The target is an RNase H type-1 domain-containing protein from Eubacteriales.

Target sequence: MQQVKIYIETDSSSPKATEKHYGYVLEVMVSGQAVTREGFGKITGTYHQTVLTALAKALDRFNQSCEVCICTEDDFVLNMLERNLAIWAGNEFLTSKRKPVANQQEWMEIWRLSNRHLILTEPGKHEYTGWLQGEIEKRKRDNDGTQDHNHEISADVSEND

Starting minibinder sequence: MSARFDLGLSEEDAEELRGLLVEYLGISEEELERRIRRATPRKAKAMVGKALARLYDRRGEVSKEQYRRRMYILQRAFAALAELAQ

In silico complex, binder last:
């Protein structure tokens, strides 16, 4: 099973539903060399919703079962990935009181994209933290020049192939 | 549990699953067999889900390699039971 790391950062950890930018790096070691792919975007959402969106975008790029280690500062999301996700998937993503779990739709999508993988986590800052934050800030500055009139900004070719 | 439900596990993994359920549910092998004999897929899934939660809560008691292996077995069993229970 191929080993892949996913590194995620956002520009804000605010719990308020505001515009937030995210970036991720997919890293695999091939013949002793790191091979990476990146992605960036933005949503209006809470911190956790933004992290989950970035993770879903990263996972959507996989074409086979892998051992996936997810690295981000969002300890809450990482704990939920390891402890709760499978339990929620088996219980219709409902709480014990039969109400939708917080961020139910996001977690359903994460389950759909990840249940064939072995998911591990590493909380905290990582080797791409600074780079991702810098790239996010560059993209925010570029978008501010057009944001008053047009929001097609996330279609930017920062989708990196 | 593999004797009653098709979990898609090897014989080795199925044997390890039984030991994990004994350990993380905190019951004897005899009690486990009694519960499995009477279990629907939904109840069996709930048992595995409880074991998953306890493995996570007690993760400091095992090496990272042991945690990874145990999590894999329980997650695979859970996913299989979730399919059977729908």
């Amino acid at each position: 099973m191929q080993q892949v790391k996913i590194y995620i950062e956002t520009d804000s950890s605010s719990p308020k539903a505001t515009e937030k930018h995210y970036g991720y790096v997919l890293e695999v070691m091939v013949s002793g060399q790191a091979v990476t792919r990146e992605g960036f975007g933005k949503i209006t959402g809470t911190y956790h919703q933004t992290v989950l969106t970035a993770l879903a975008k990263a996972l959507d790029r996989f074409n086979q079962s892998c051992e996936v280690c997810i690295c981000t500062e969002d300890d809450f999301v990482l704990n939920m990935l390891e402890r709760n996700l499978a339990i929620w998937a088996g219980n219709e993503f409902l709480t014990s009181k039969r109400k939708p779990v917080a961020n139910q739709q996001e977690w359903m999508e994460i389950w759909r994209l990840s249940n064939r993988h072995l998911i591990l986590t590493e909380p905290g800052k990582h080797e791409y933290t600074g780079w991702l934050q810098g790239e996010i800030e560059k993209r925010k500055r570029d978008n501010d020049g057009t944001q008053d009139h047009n929001h097609e900004i996330s279609a930017d070719v920062s989708e990196n192939d | 549990m593999s004797a009653r439900f098709d979990l898609g596990l090897s014989e080795e993994d199925a044997e390890e699953l039984r030991g994990l359920l004994v350990e993380y549910l905190g019951i004897s092998e005899e009690e486990l067999e009694r519960r499995i004999r009477r279990a629907t897929p939904r109840k069996a899934k709930a048992m595995v889900g409880k074991a998953l939660a306890r493995l996570y809560d007690r993760r400091g008691e095992v090496s990272k390699e042991q945690y990874r292996r145990r999590m894999y077995i329980l997650q695979r069993a859970f996913a299989a039971l979730a399919e059977l229970a729908q």

All structures and binding effects described here were computed, not measured.

The first design made the replacement Y56Q in helix 3 of the binder, where Y56 hydrogen-bonded to target N79 and lay against N79, E82 and R83. Predicted affinity was lower than for the reference, the best design so far and here the starting sequence. The variant could not be placed reliably on the target. Glutamine can form hydrogen bonds, so it probably missed the ring's broad packing surface.

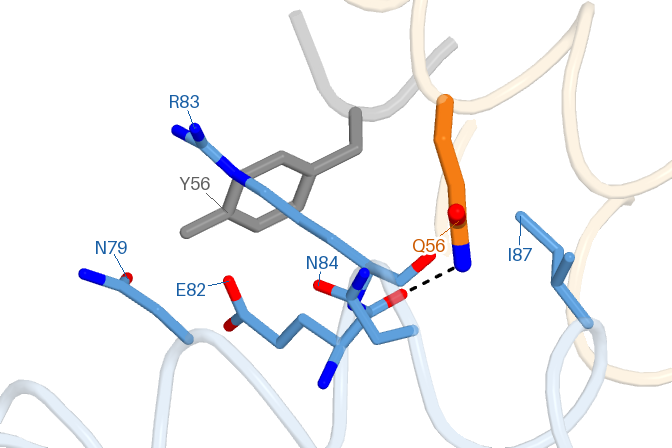
Y56Q, with the old side chain in gray, the new one in orange, and target N79, E82, R83, N84 and I87 in blue. In every panel, a dashed line is a polar contact in that particular model; some don't hold up in repeat predictions, and the text doesn't count them.

Y67I changed a helix 4 tyrosine that only grazed target E82. Computed binding went down sharply, and no dependable binding mode emerged. So faint a contact does not explain a loss of this size.

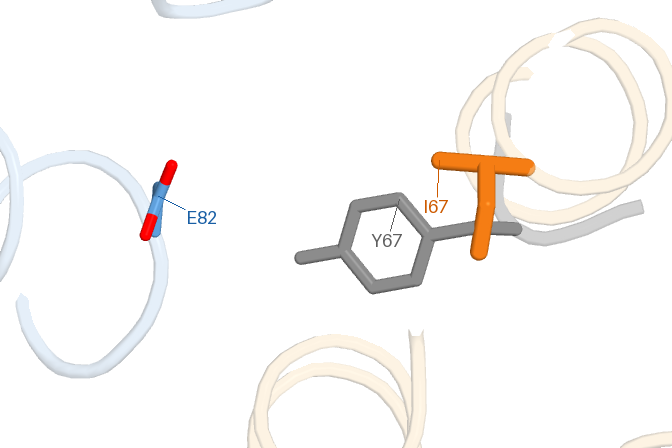
Y67I beside target E82.

Y56K returned to the tyrosine lying across target N79, E82 and R83. The predicted loss was large, and the binder's placement became uncertain. Besides giving up the ring, lysine would bring a positive charge near target R83, which may have added to the cost.

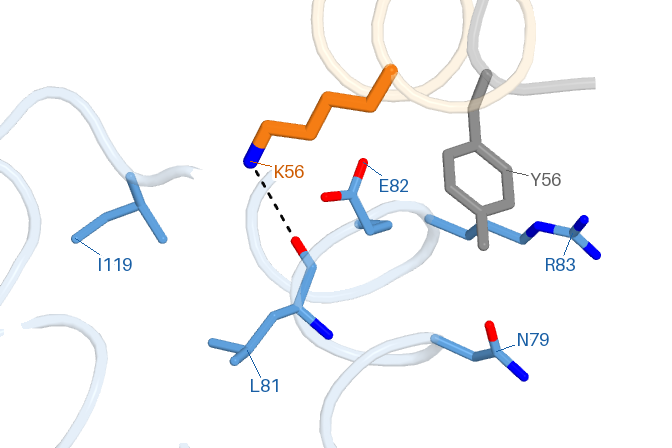
Y56K with target N79, L81, E82, R83 and I119.

M71R replaced a helix 4 methionine that made only marginal contact with target E82. Predicted affinity was higher, and this design became the reference. R71 hydrogen-bonded to the backbone of target E82 and I119 and rested against E82 and L118. Elsewhere, binder K45 gained a hydrogen bond to the backbone of target A89, and binder A53 settled against target R83 and I87. Arginine's long reach and several donor groups probably let it bridge two stretches of target backbone.

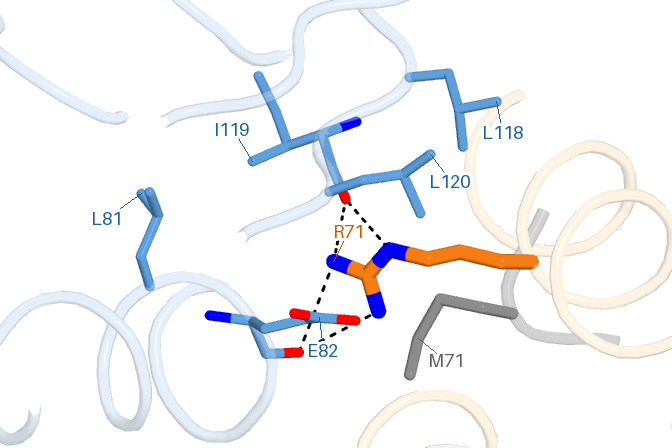
M71R among target L81, E82, L118, I119 and L120.

R71V+Q75L changed that bridging arginine along with Q75, one helical turn away, which touched target L118 and hydrogen-bonded to the backbone of I119. The predicted effect was strongly negative, with no trustworthy model of the complex. Neither new side chain can form hydrogen bonds, a likely cause, though the loss cannot be divided between them.

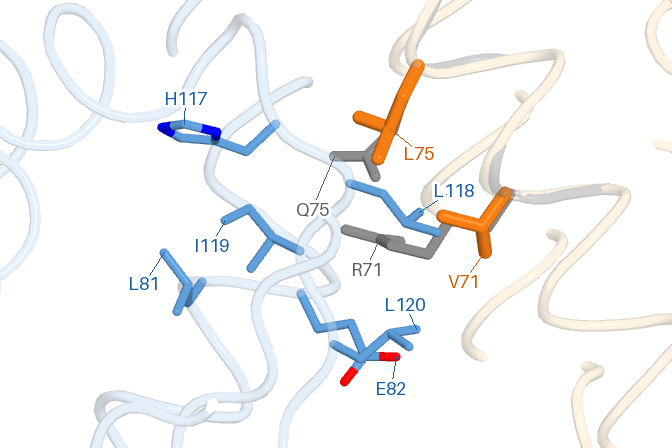
R71V+Q75L laid onto the earlier design's pose, near target E82, H117, L118 and I119.

K50R+D57N altered two helix 3 residues: K50 brushed target I87, while D57 leaned on target R83 and formed a salt bridge with it. Computed binding went down. Neither new residue kept a consistent target contact. Binder K45 and Y56 lost their hydrogen bonds and A53 left target R83, although helix 4 gained contacts with target E82 and H117. Removing the charge that paired with R83 is a plausible cause, but this pair did not isolate it.

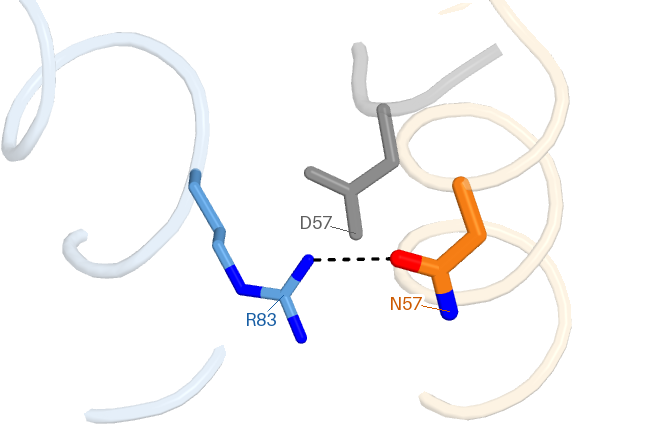
D57N beside target R83.

L52M exchanged a helix 3 leucine that just reached target A86. Predicted affinity was essentially unchanged, so the reference kept leucine. Methionine made fuller contact with A86, but the two similarly sized hydrophobic residues apparently served about equally well.

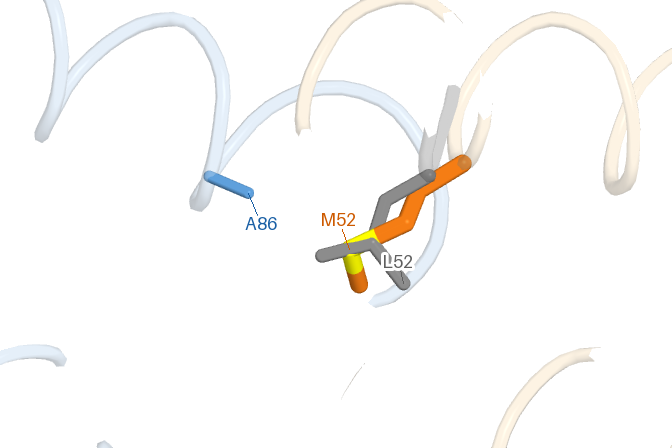
L52M next to target A86.

R71N shortened the binder residue that linked the backbones of target E82 and I119. The result was a large predicted loss, and the model gave no firm placement. Asparagine has a hydrogen-bond donor but is probably too short to span the gap.

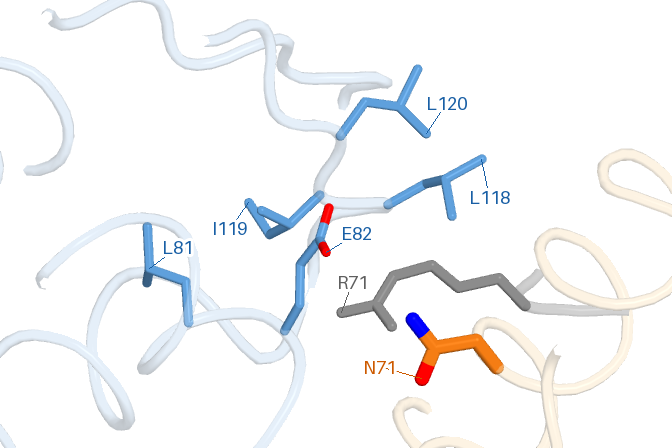
R71N with target L81, E82, L118, I119 and L120.

R71P put proline in place of the same arginine, which also lay against target E82 and L118. Computed binding went far down, leaving the complex poorly defined. Proline cannot donate hydrogen bonds, and it may also have distorted helix 4.

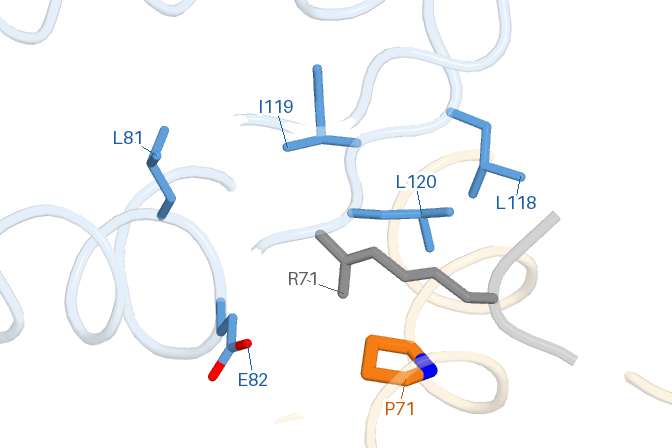
R71P facing target L81, E82, L118, I119 and L120.

R71Y set an aromatic residue where arginine had bonded to the target backbone. Predicted affinity was much lower, again without a reliable bound structure. Tyrosine is large and has a donor, but its rigid ring and single hydroxyl probably could not reproduce arginine's geometry.

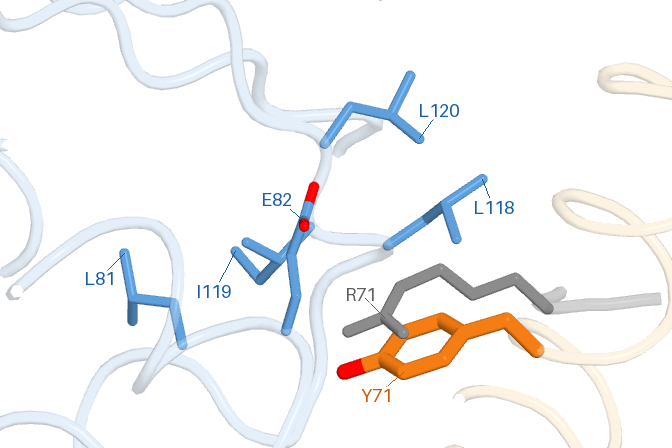
R71Y near target L81, E82, L118, I119 and L120.

F78A+A82L redistributed bulk toward the end of helix 4. Binder F78 had rested on target A86, A89 and W111, whereas binder A82 scarcely met W111. The predicted effect was positive, and both replacements entered the reference. L82 now lay against W111 and A78 only skimmed it, while binder R42 came near the like-charged target R98. Removing the phenyl ring may have eased crowding, or leucine may have supplied useful packing; this design could not distinguish the two.

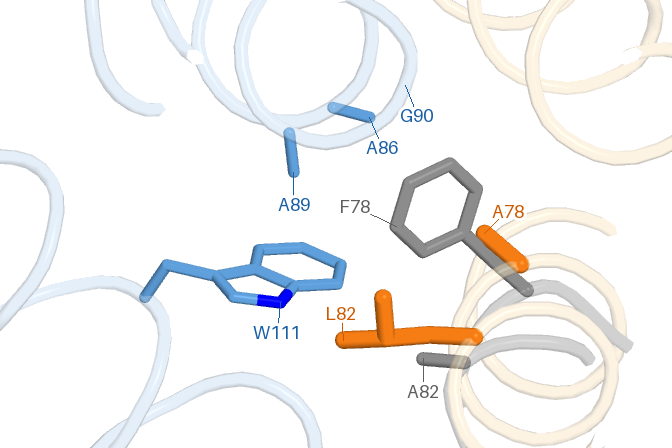
F78A+A82L with target A86, A89, G90 and W111.

Q75V replaced the helix 4 glutamine that, in this reference, hydrogen-bonded to the backbone of target H117 and I119 and contacted L118. Computed binding went down steeply, and no credible arrangement of the complex was found. Valine is short, nonpolar and a poorer helix former, so it probably could not hold this stretch of target backbone.

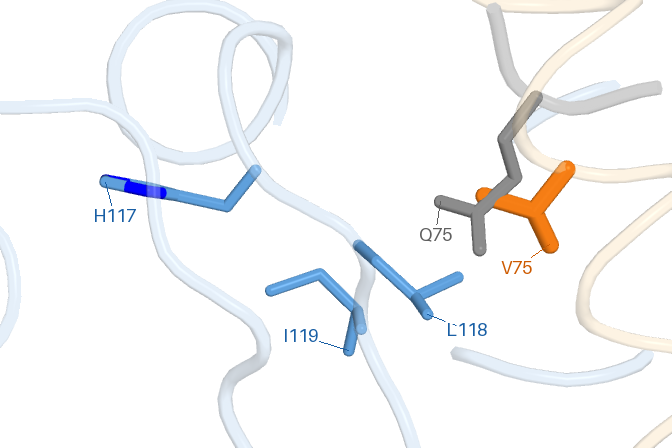
Q75V beside target H117, L118 and I119.

L82S put a small polar residue in place of the binder leucine lying on target W111. This brought a predicted gain, and S82 was carried forward. Serine made only light contact with W111, and binder R68 stopped packing against target E67. These contacts do not explain the gain, but leucine's bulk was evidently dispensable.

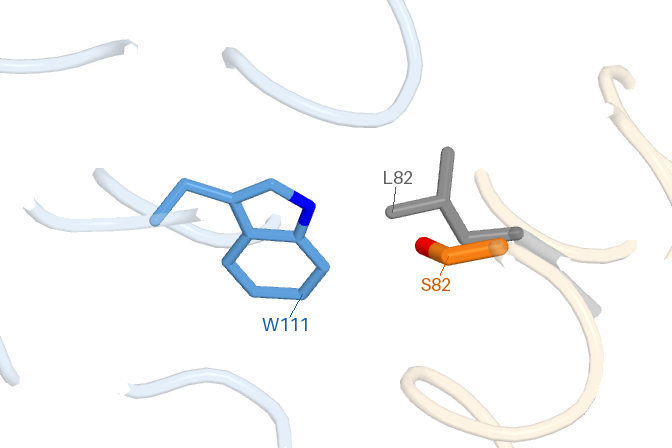
L82S next to target W111.

Y56F removed the hydroxyl from the binder tyrosine that hydrogen-bonded to target N79 and lay against E82 and R83. Computed binding stayed about level, and the reference retained tyrosine. F56 contacted all three residues without the hydrogen bond, and binder A79 gained contact with target N115. Taken with the glutamine and lysine results, this suggested that the ring mattered more than the hydroxyl.

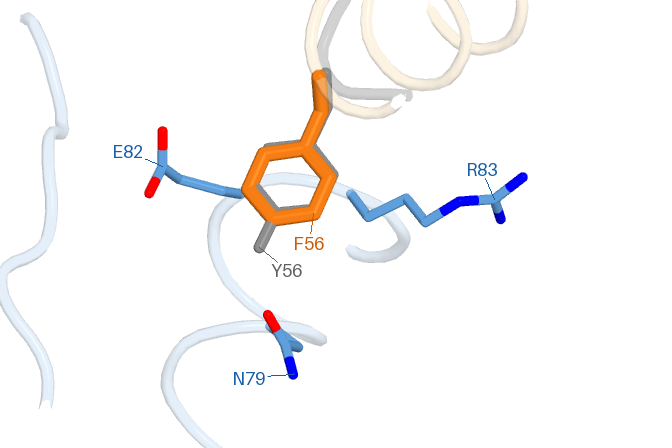
Y56F with target N79, E82 and R83.

D57A trimmed the helix 3 aspartate that touched target R83 and paired with its charge. Predicted affinity was lower. Alanine had no lasting target contact, and binder A53 also lost its packing against R83. As a single replacement, this supported the inference from K50R+D57N that the salt bridge contributed.

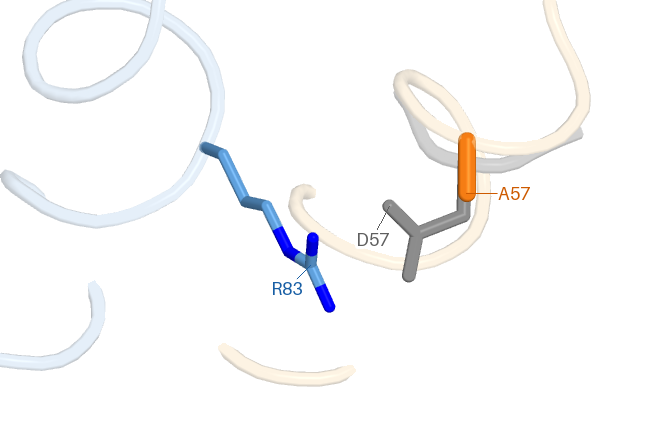
D57A facing target R83.

Y56D+R71Q changed both the binder ring on target E82 and R83 and the arginine bonded to the backbone of E82 and I119. A large predicted loss followed, with the binder's position unresolved. Aspartate lacks the ring and might repel target E82, while glutamine has less reach than arginine; either or both could have been responsible.

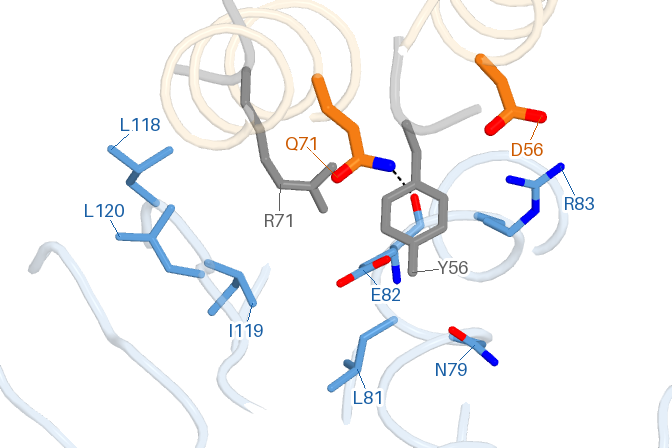
Y56D+R71Q among target N79, E82, R83, L118 and I119.

Y56H+R71K replaced the same two residues, the hydrogen-bond partners of target N79 and of the E82 and I119 backbone, respectively. The predicted effect was strongly negative. H56 still lay on target E82 and R83 but hydrogen-bonded to E82 instead of N79. K71 kept the contact with L118 and the bond to I119, and formed a salt bridge with E82 but no bond to its backbone. The smaller ring, the broken backbone bridge or both may have outweighed the new polar contacts.

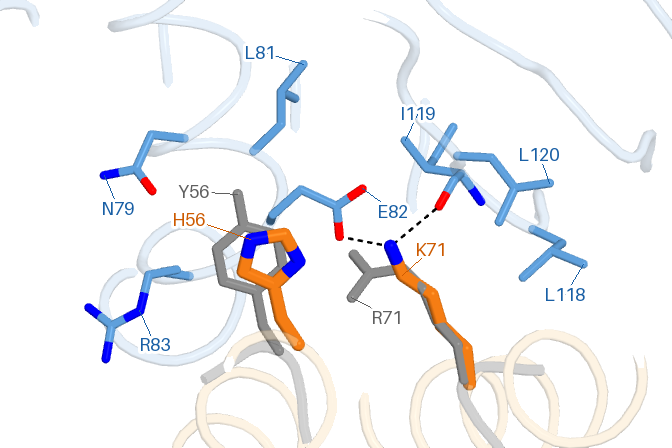
Y56H+R71K among target N79, E82, R83, L118 and I119.

K45L+A46V changed neighbors in helix 3 that both touched target G90, with K45 also hydrogen-bonded to the backbone of A89. Computed binding went up greatly, making this the new reference. L45 lay against target A89 and G90, and V46 against G90. Binder R42, K50 and S82 gained packing on target G90, I87 and W111, respectively, while binder A53 lost contact with I87. Alanine and glycine leave a shallow surface that nonpolar side chains may cover well, although neither replacement was tested alone.

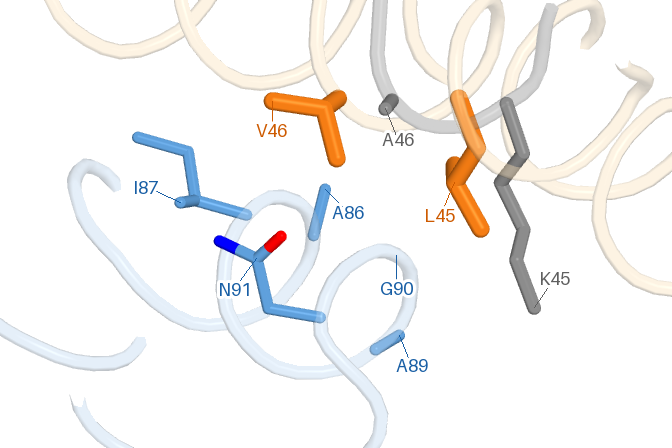
K45L+A46V with target A86, I87, A89, G90 and N91.

The best design overall carried K45L+A46V+M71R+F78A+A82S relative to the start, and its predicted affinity was much higher.

Its sequence: MSARFDLGLSEEDAEELRGLLVEYLGISEEELERRIRRATPRKALVMVGKALARLYDRRGEVSKEQYRRRRYILQRAAAALSELAQ

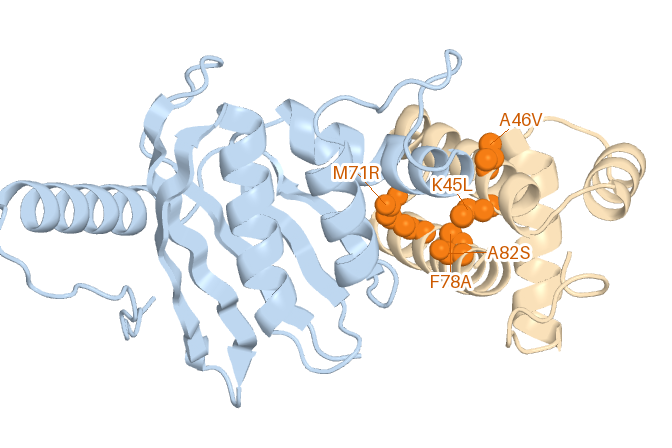
The whole final complex, with the target in pale blue, the binder in pale orange and side chains that differ from the start as orange spheres.

The predictions favored an interface carried by binder helices 3 and 4. On helix 4, they called for long polar side chains that reached the target backbone: arginine at 71, bridging target E82 and I119, and glutamine at 75, bonding to I119, with both resting on L118. Tyrosine was much preferred to isoleucine at binder position 67, and in the final model it hydrogen-bonded to target E82 and touched L120. Binder R68, paired with target E67, and binder Y72, against target M1 and L118, also lined the interface but were never varied.

On helix 3, the predictions favored tyrosine or phenylalanine at 56 over target N79, E82 and R83, aspartate at 57 opposite R83, and the nonpolar pair L45 and V46 over target A89 and G90. Near target W111, small residues at binder positions 78 and 82 made the best combination tried. The changes to avoid were replacing binder R71, making position 75 nonpolar, giving up the aromatic ring at 56 or 67, and removing the negative charge at 57.